Design review of a minibinder against a CutC family protein

The starting design was an 84-residue minibinder that laid its first and third helices against a largely helical surface of a PF03932 family protein, CutC, from Clostridiaceae.

Target sequence: MNMLECIAETFEDAVAIEKGGGDRIELISSLKEGGLTPSYGLVKKVIEEVKIPVNIMLRPHAKSFVYSKEDLEIMKEDARVFHELGAKQVVLGILTPEGLPDLEALEYVLEDTNLLATFHRAIDVSADLLTSLKLLTSCRRVTHVLTSGGPGRAADHLPLLKVMVKESEDLTVIVGSGVQEENLLPIRKEIDFYLDNGNGRKSYDIHVGTGVRGGSSENPVSQEEVKKLAKLYRSL

Starting binder: SSDDNREIIEVLIRELENAYALLRRLKRRLARTRSRANRSGPGDDDDPGSSRSRIQRQLEAAIAVAEEHIFDLEEEIAEVRASA

Structure prediction before any mutation:
Amino acid sequence: MNMLECIAETFEDAVAIEKGGGDRIELISSLKEGGLTPSYGLVKKVIEEVKIPVNIMLRPHAKSFVYSKEDLEIMKEDARVFHELGAKQVVLGILTPEGLPDLEALEYVLEDTNLLATFHRAIDVSADLLTSLKLLTSCRRVTHVLTSGGPGRAADHLPLLKVMVKESEDLTVIVGSGVQEENLLPIRKEIDFYLDNGNGRKSYDIHVGTGVRGGSSENPVSQEEVKKLAKLYRSL
Amino acid sequence: SSDDNREIIEVLIRELENAYALLRRLKRRLARTRSRANRSGPGDDDDPGSSRSRIQRQLEAAIAVAEEHIFDLEEEIAEVRASA
């Protein structure tokens, strides 16, 4: 529970996250595009050599989250291949033309596997965040949702993030985008205070990208920045 | 605190407005999908695996979720206001 998830774009990133004390890896290619499906070779090497959980991005292109039949078939083949390599969870986001999570397409992509899914930040550009969240709680394959509570950064949307965490039921909210050392404590305190006054004990995860890369997607993951952030996160 | 309650109510009201707008869009799309089924004749509507049947089921499910969500939002807003 309460996991620190970090984005890895290379094998060296994945190792730095694990050695720095990160709890989970989101493995991608093309961080500048927000994350695309990583190569087979990268996935194979990371799964074989890294011991913490590794969740693999399934995102064939950055043009849209409303996917063609051909896109879905590509995602399904990638899911099958990653499942055979030993992946247990993938990261994806599929919207209907109406802008809601497309649960039938999601289940189609995963149907020949036992993969679980994180629904990624496609929810942040959905037609309605709380309706989308409610739809996702009805899908047994989806265990996590990555959200900033709207377009942009998590710190800009704390009121809606509080509601999303409270309303998430068995779904784990991963709070992400723009999370870094300077705002981690304020974010945690704001959400935890709201949850304690409501029902207490609802947990959520934290997701970081550039916050452990010296503030730039151009930089590799810094093991020391992961260590510092992990220590700070666990002190809460 | 009353400041936290105000922020939450404002967020819930914006979400309620978005949910009503979404519900109207879904209902319009469902009506269009049903109109096409009437013009296409028998066969397509009898096949539960057809593309049109799948779209109708998706829209109906989304409408039901949106309606339930709207009801829950209106109750939550009323509860937060009453607790002030």

Helix 1 ran from the target's hydrophobic Pro159, Leu160 and Val163, past Leu130, to a loop bearing Glu98 and Leu100. Helix 3 lay alongside, reaching from target Asp102 and Glu104 to Lys134 and Leu135. All structures and binding effects here were computed and would need testing in the laboratory. Each step mutated the parent sequence, the best binder so far, which was replaced only when a variant ranked better.

The first step was Asp4→Asn + Leu22→Lys + Gln58→Asn. Asp4 had grazed target Lys162 and Phe193, Leu22 had packed on target Leu100 and Thr131, and Gln58 had hydrogen-bonded to target Asp102 while resting on Glu104. The variant ranked far worse, with no reliable binding pose. A charge in a hydrophobic contact or a shortened hydrogen-bond donor could have been responsible.

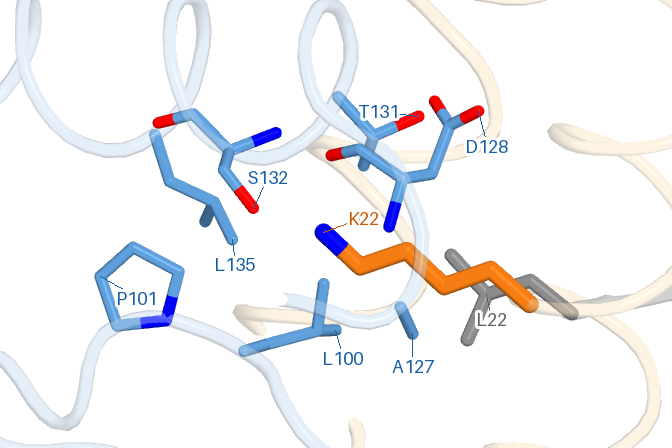
Leu22→Lys, overlaid on the parent's pose near target Leu100 and Thr131, with the old side chain gray, the new one orange and target residues blue. In every panel, a dashed line is a polar contact in that particular model; a bond that most other predictions lack is treated as absent in the text.

Arg54→Tyr replaced a helix 3 residue lying against target Glu104. Binding was predicted to be weaker. The tyrosine kept that contact, so the cost may have come from removing a positive charge beside an acidic patch.

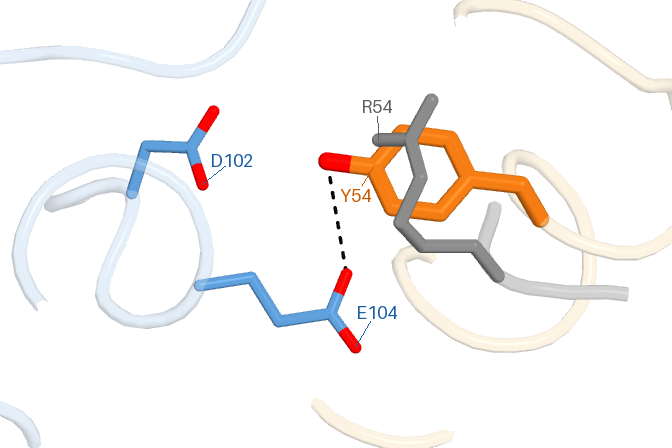
Arg54→Tyr beside target Asp102 and Glu104.

Asp4→Met + Leu22→Asn + Gln58→Phe revisited the binder positions facing target Lys162, Leu100 and Asp102, respectively. This combination ranked far worse and could not be placed with confidence. Giving up hydrophobic packing and a hydrogen bond together may have been too much, though no mutation could be singled out.

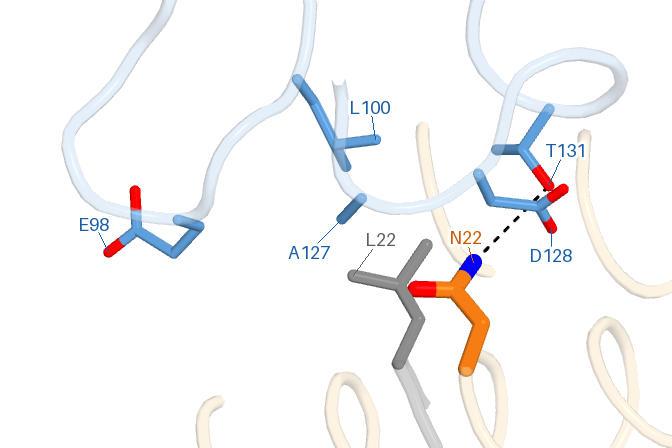
Leu22→Asn near target Leu100, Asp128 and Thr131.

Next came Val11→Ala + Gln58→Phe + His69→Met. Val11 had packed on target Pro159 and Leu160, Gln58 had bonded to target Asp102, and His69 had rested on target Leu130 and Thr131. The ranking was essentially unchanged, and the parent sequence stayed. Ala11 barely reached its partners, Phe58 moved onto target Thr96, Glu98 and Leu100, and Met69 lay against target Leu130 and Lys134. Elsewhere, binder Glu15 bonded to the target's Leu129 backbone, binder Leu73 packed on Leu130, and binder Glu76 formed a salt bridge with Lys166. Gains and losses may have cancelled.

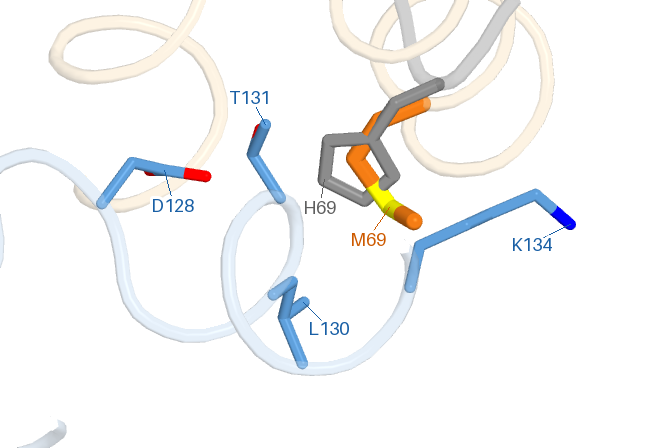
His69→Met among target Leu130, Thr131 and Lys134.

Leu22→Tyr changed only the residue seated on target Leu100 and Thr131. The design was predicted to bind far more weakly, and no dependable pose emerged. The ring was perhaps too large for this space.

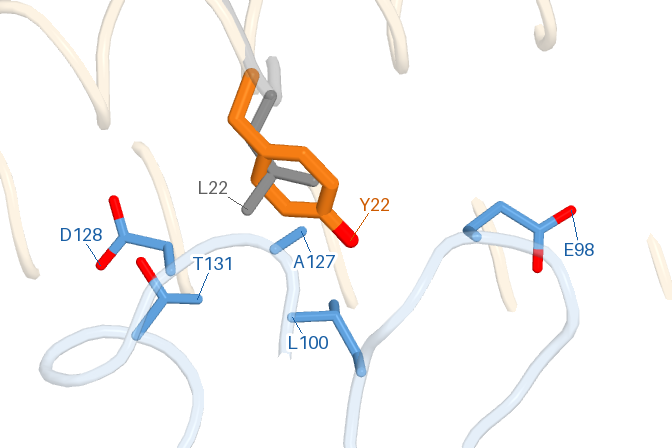
Leu22→Tyr near target Leu100 and Thr131.

In Leu12→Thr + Leu22→Lys + Leu73→Met, the original leucines had respectively packed on target Val163, packed on Leu100 and Thr131, and brushed Leu130. The result ranked far worse, again without a trustworthy pose. Both variants carrying Lys22 had now fared badly, although thinner hydrophobic cover over target Val163 could also have contributed.

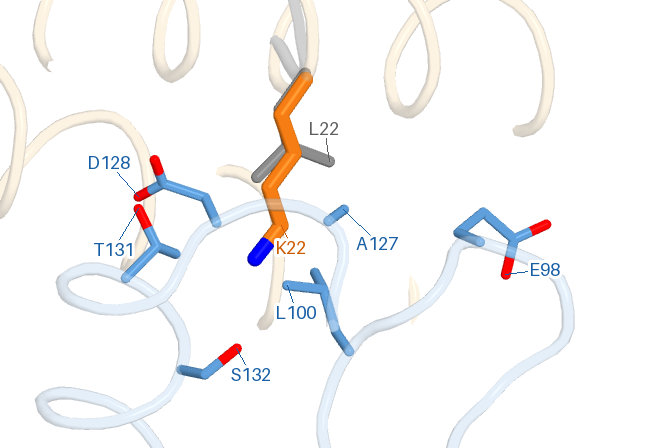
Leu22→Lys, overlaid on the parent's pose near target Leu100, Asp128 and Thr131.

Gln58→Trp exchanged the hydrogen-bond partner of target Asp102 for a large aromatic residue. It ranked worse. Like phenylalanine, tryptophan settled on target Thr96, Glu98 and Leu100, and this packing apparently did not repay the lost bond.

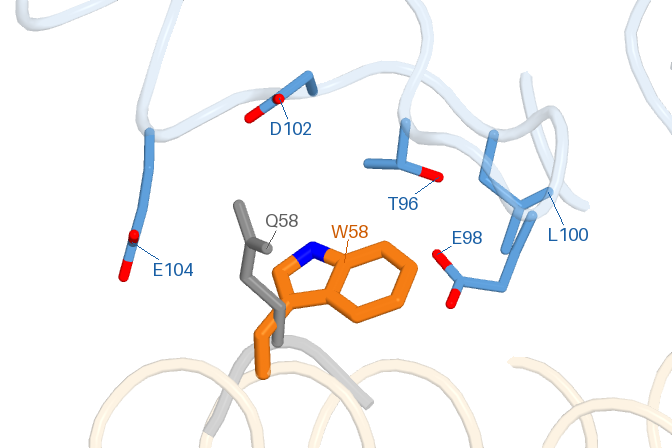
Gln58→Trp among target Thr96, Glu98, Leu100 and Asp102.

Gln58→His put a smaller, polar ring at the same position, facing target Asp102 and Glu104. This variant was predicted to bind more weakly than the parent sequence. Histidine packed only on target Thr96, suggesting that the bond to Asp102 depended on glutamine's reach and flexibility as well as its polarity.

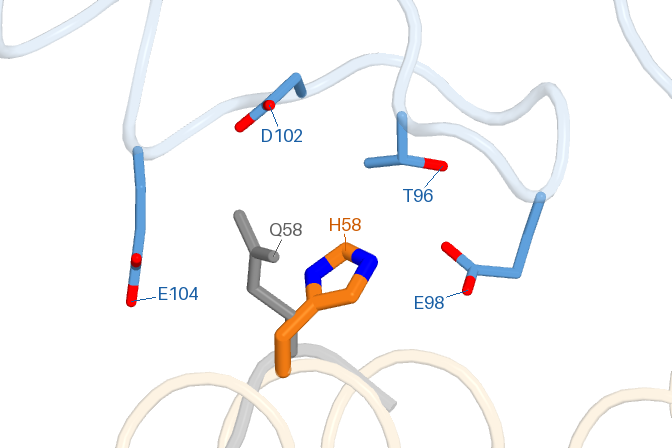
Gln58→His near target Thr96, Asp102 and Glu104.

Ile9→Leu + Val11→Ala + Thr33→Val altered helix 1, where Val11 had covered target Pro159 and Leu160 and the other two had no lasting target contact. The design ranked worse. Leu9 and Val33 stayed clear of the target, and Ala11 only skimmed the patch. Lost packing was the simplest explanation, perhaps masked in the earlier Ala11 variant by its other mutations.

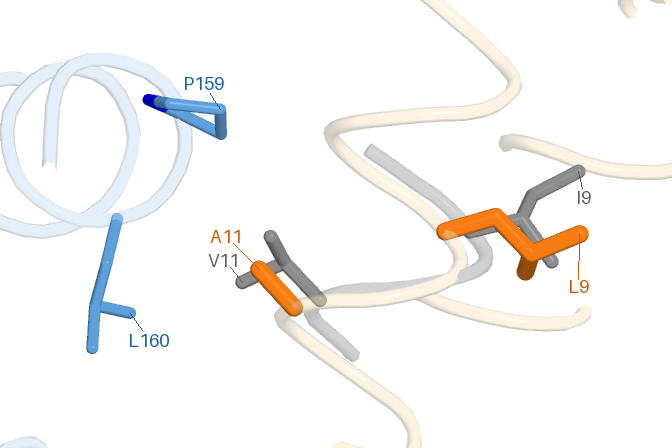
Val11→Ala and Ile9→Leu, shown with target Pro159 and Leu160.

Glu15→Lys + Glu68→Met + Glu76→Ser removed three acidic side chains. Glu15 had packed on target Leu130 near the like-charged Asp128, Glu68 had formed a salt bridge with target Lys134, and Glu76 had sat near target Glu167. Predicted binding was far weaker, and the pose became uncertain. Any relief of repulsion was apparently outweighed, possibly by disturbed contacts around target Leu130 and Lys134.

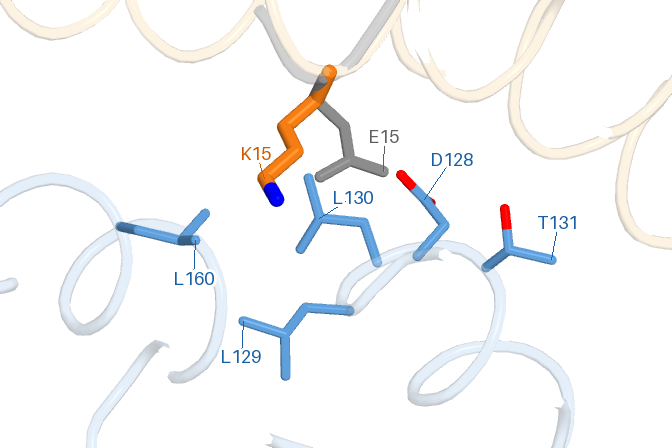
Glu15→Lys near target Asp128, Leu130 and Leu160.

Val11→Phe + Val65→Ala + Glu68→Lys changed Val11 on target Pro159 and Leu160, Val65 on target Lys134 and Leu135, and Glu68, also on Lys134. It ranked far worse and gave no credible pose. Crowding at position 11, a gap at 65 and a positive charge facing target Lys134 were all plausible causes.

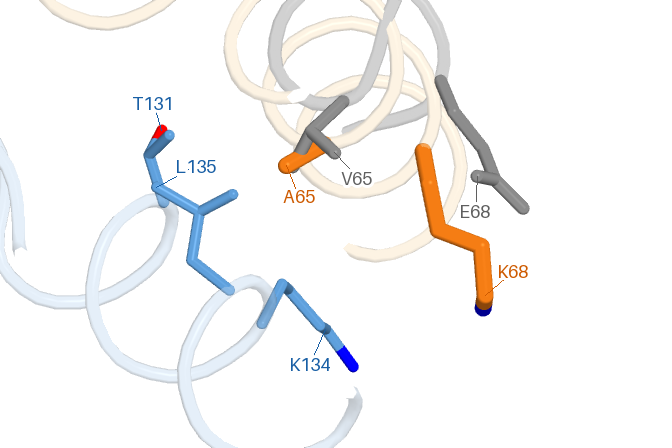
Val65→Ala and Glu68→Lys near target Lys134 and Leu135.

Leu59→Tyr enlarged a helix 3 residue that had packed on target Glu98. The variant ranked worse. Its placement was unreliable, so a poor fit of the ring against the loop remained a guess.

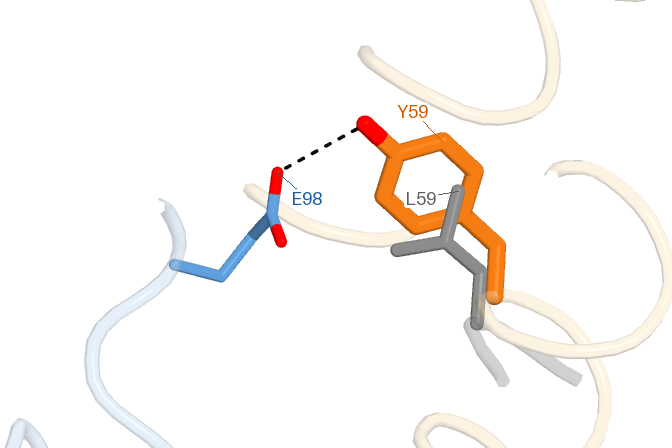
Leu59→Tyr beside target Glu98.

His69→Gln replaced the ring resting on target Leu130 and Thr131 with a flexible amide. This design was predicted to bind far more tightly and became the parent sequence. Gln69 packed on target Leu130 and Lys134 and hydrogen-bonded to the lysine, while binder Glu68 lost its salt bridge to that residue. Glutamine probably suited this mixed surface because its carbon chain could lie on the leucine while its amide oxygen met the charged amine.

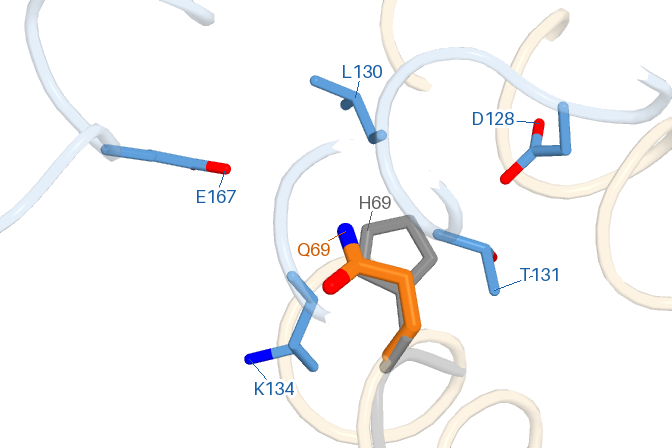
His69→Gln among target Leu130, Thr131 and Lys134.

Ile8→Leu shifted the branch point of a side chain that, in this parent, packed on target Pro159, Val163 and Tyr194. The variant ranked about level, so Ile8 was kept. Leucine only grazed target Val163, and the contacts did not explain why that cost so little.

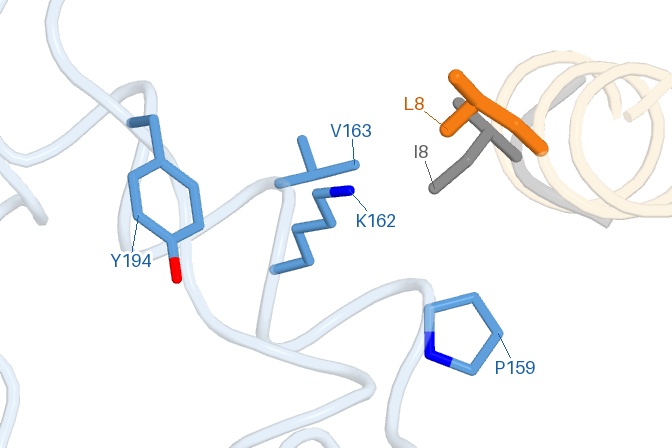
Ile8→Leu near target Pro159, Val163 and Tyr194.

Leu22→Asn + Ala61→Arg + Glu76→Leu followed. Leu22 had sat on target Leu100 and Thr131, Ala61 had made no consistent contact, and Glu76 had faced the like charge of target Glu167. The variant ranked better and was carried forward. Asn22 packed on target Asp128, Arg61 hydrogen-bonded to target Ser138, and Leu76 rested on target Glu167. Binder Asn18 also gained a bond to the target's Ala127 backbone. New bonds and reduced repulsion probably helped, but no mutation was isolated. Asn22 had appeared earlier in a far worse variant, so its effect may have depended on the accompanying residues.

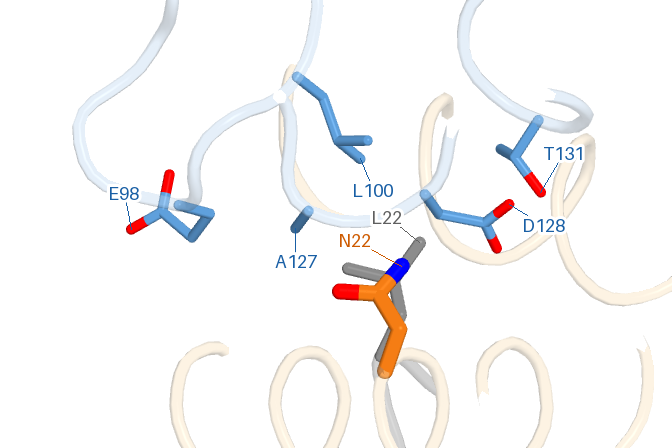
Leu22→Asn near target Leu100, Ala127, Asp128 and Thr131.

The best design overall thus carried Leu22→Asn + Ala61→Arg + His69→Gln + Glu76→Leu. It ranked far better than the start and had a confidently predicted interface.

Final binder: SSDDNREIIEVLIRELENAYANLRRLKRRLARTRSRANRSGPGDDDDPGSSRSRIQRQLERAIAVAEEQIFDLEELIAEVRASA

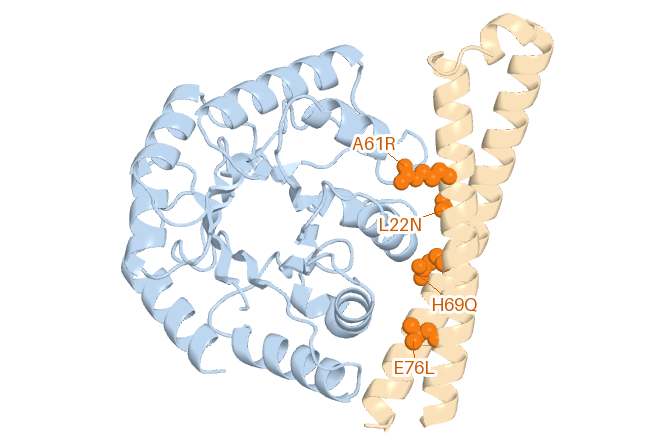
The final complex, with the target pale blue, the binder pale orange and side chains that differ from the start as orange spheres.

Overall, the predictions favored medium-sized aliphatic binder residues at positions 8, 11 and 12 over target Pro159, Leu160 and Val163, with Leu26 and Leu59 on the target's Glu98 loop and Val65 on its Lys134 and Leu135. The clearest gain was glutamine at 69, against target Leu130 and Lys134, although its hydrogen bond was not seen in the final model. The binder's Asp72 paired with target Lys134, and its Arg29 with Glu98. Arg54 and Gln58 suited the acidic patch at target Asp102 and Glu104, while Asn22, Arg61 and Leu76 were supported only as a group.

The predictions argued against aromatic substitutions at binder positions 22, 54, 58 and 59, each of which ranked worse when made alone. On the less direct evidence of combined mutations, they also disfavored lysine at 15, 22 or 68, shrinking the hydrophobic residues at 11, 12 or 65, and enlarging 11 to phenylalanine.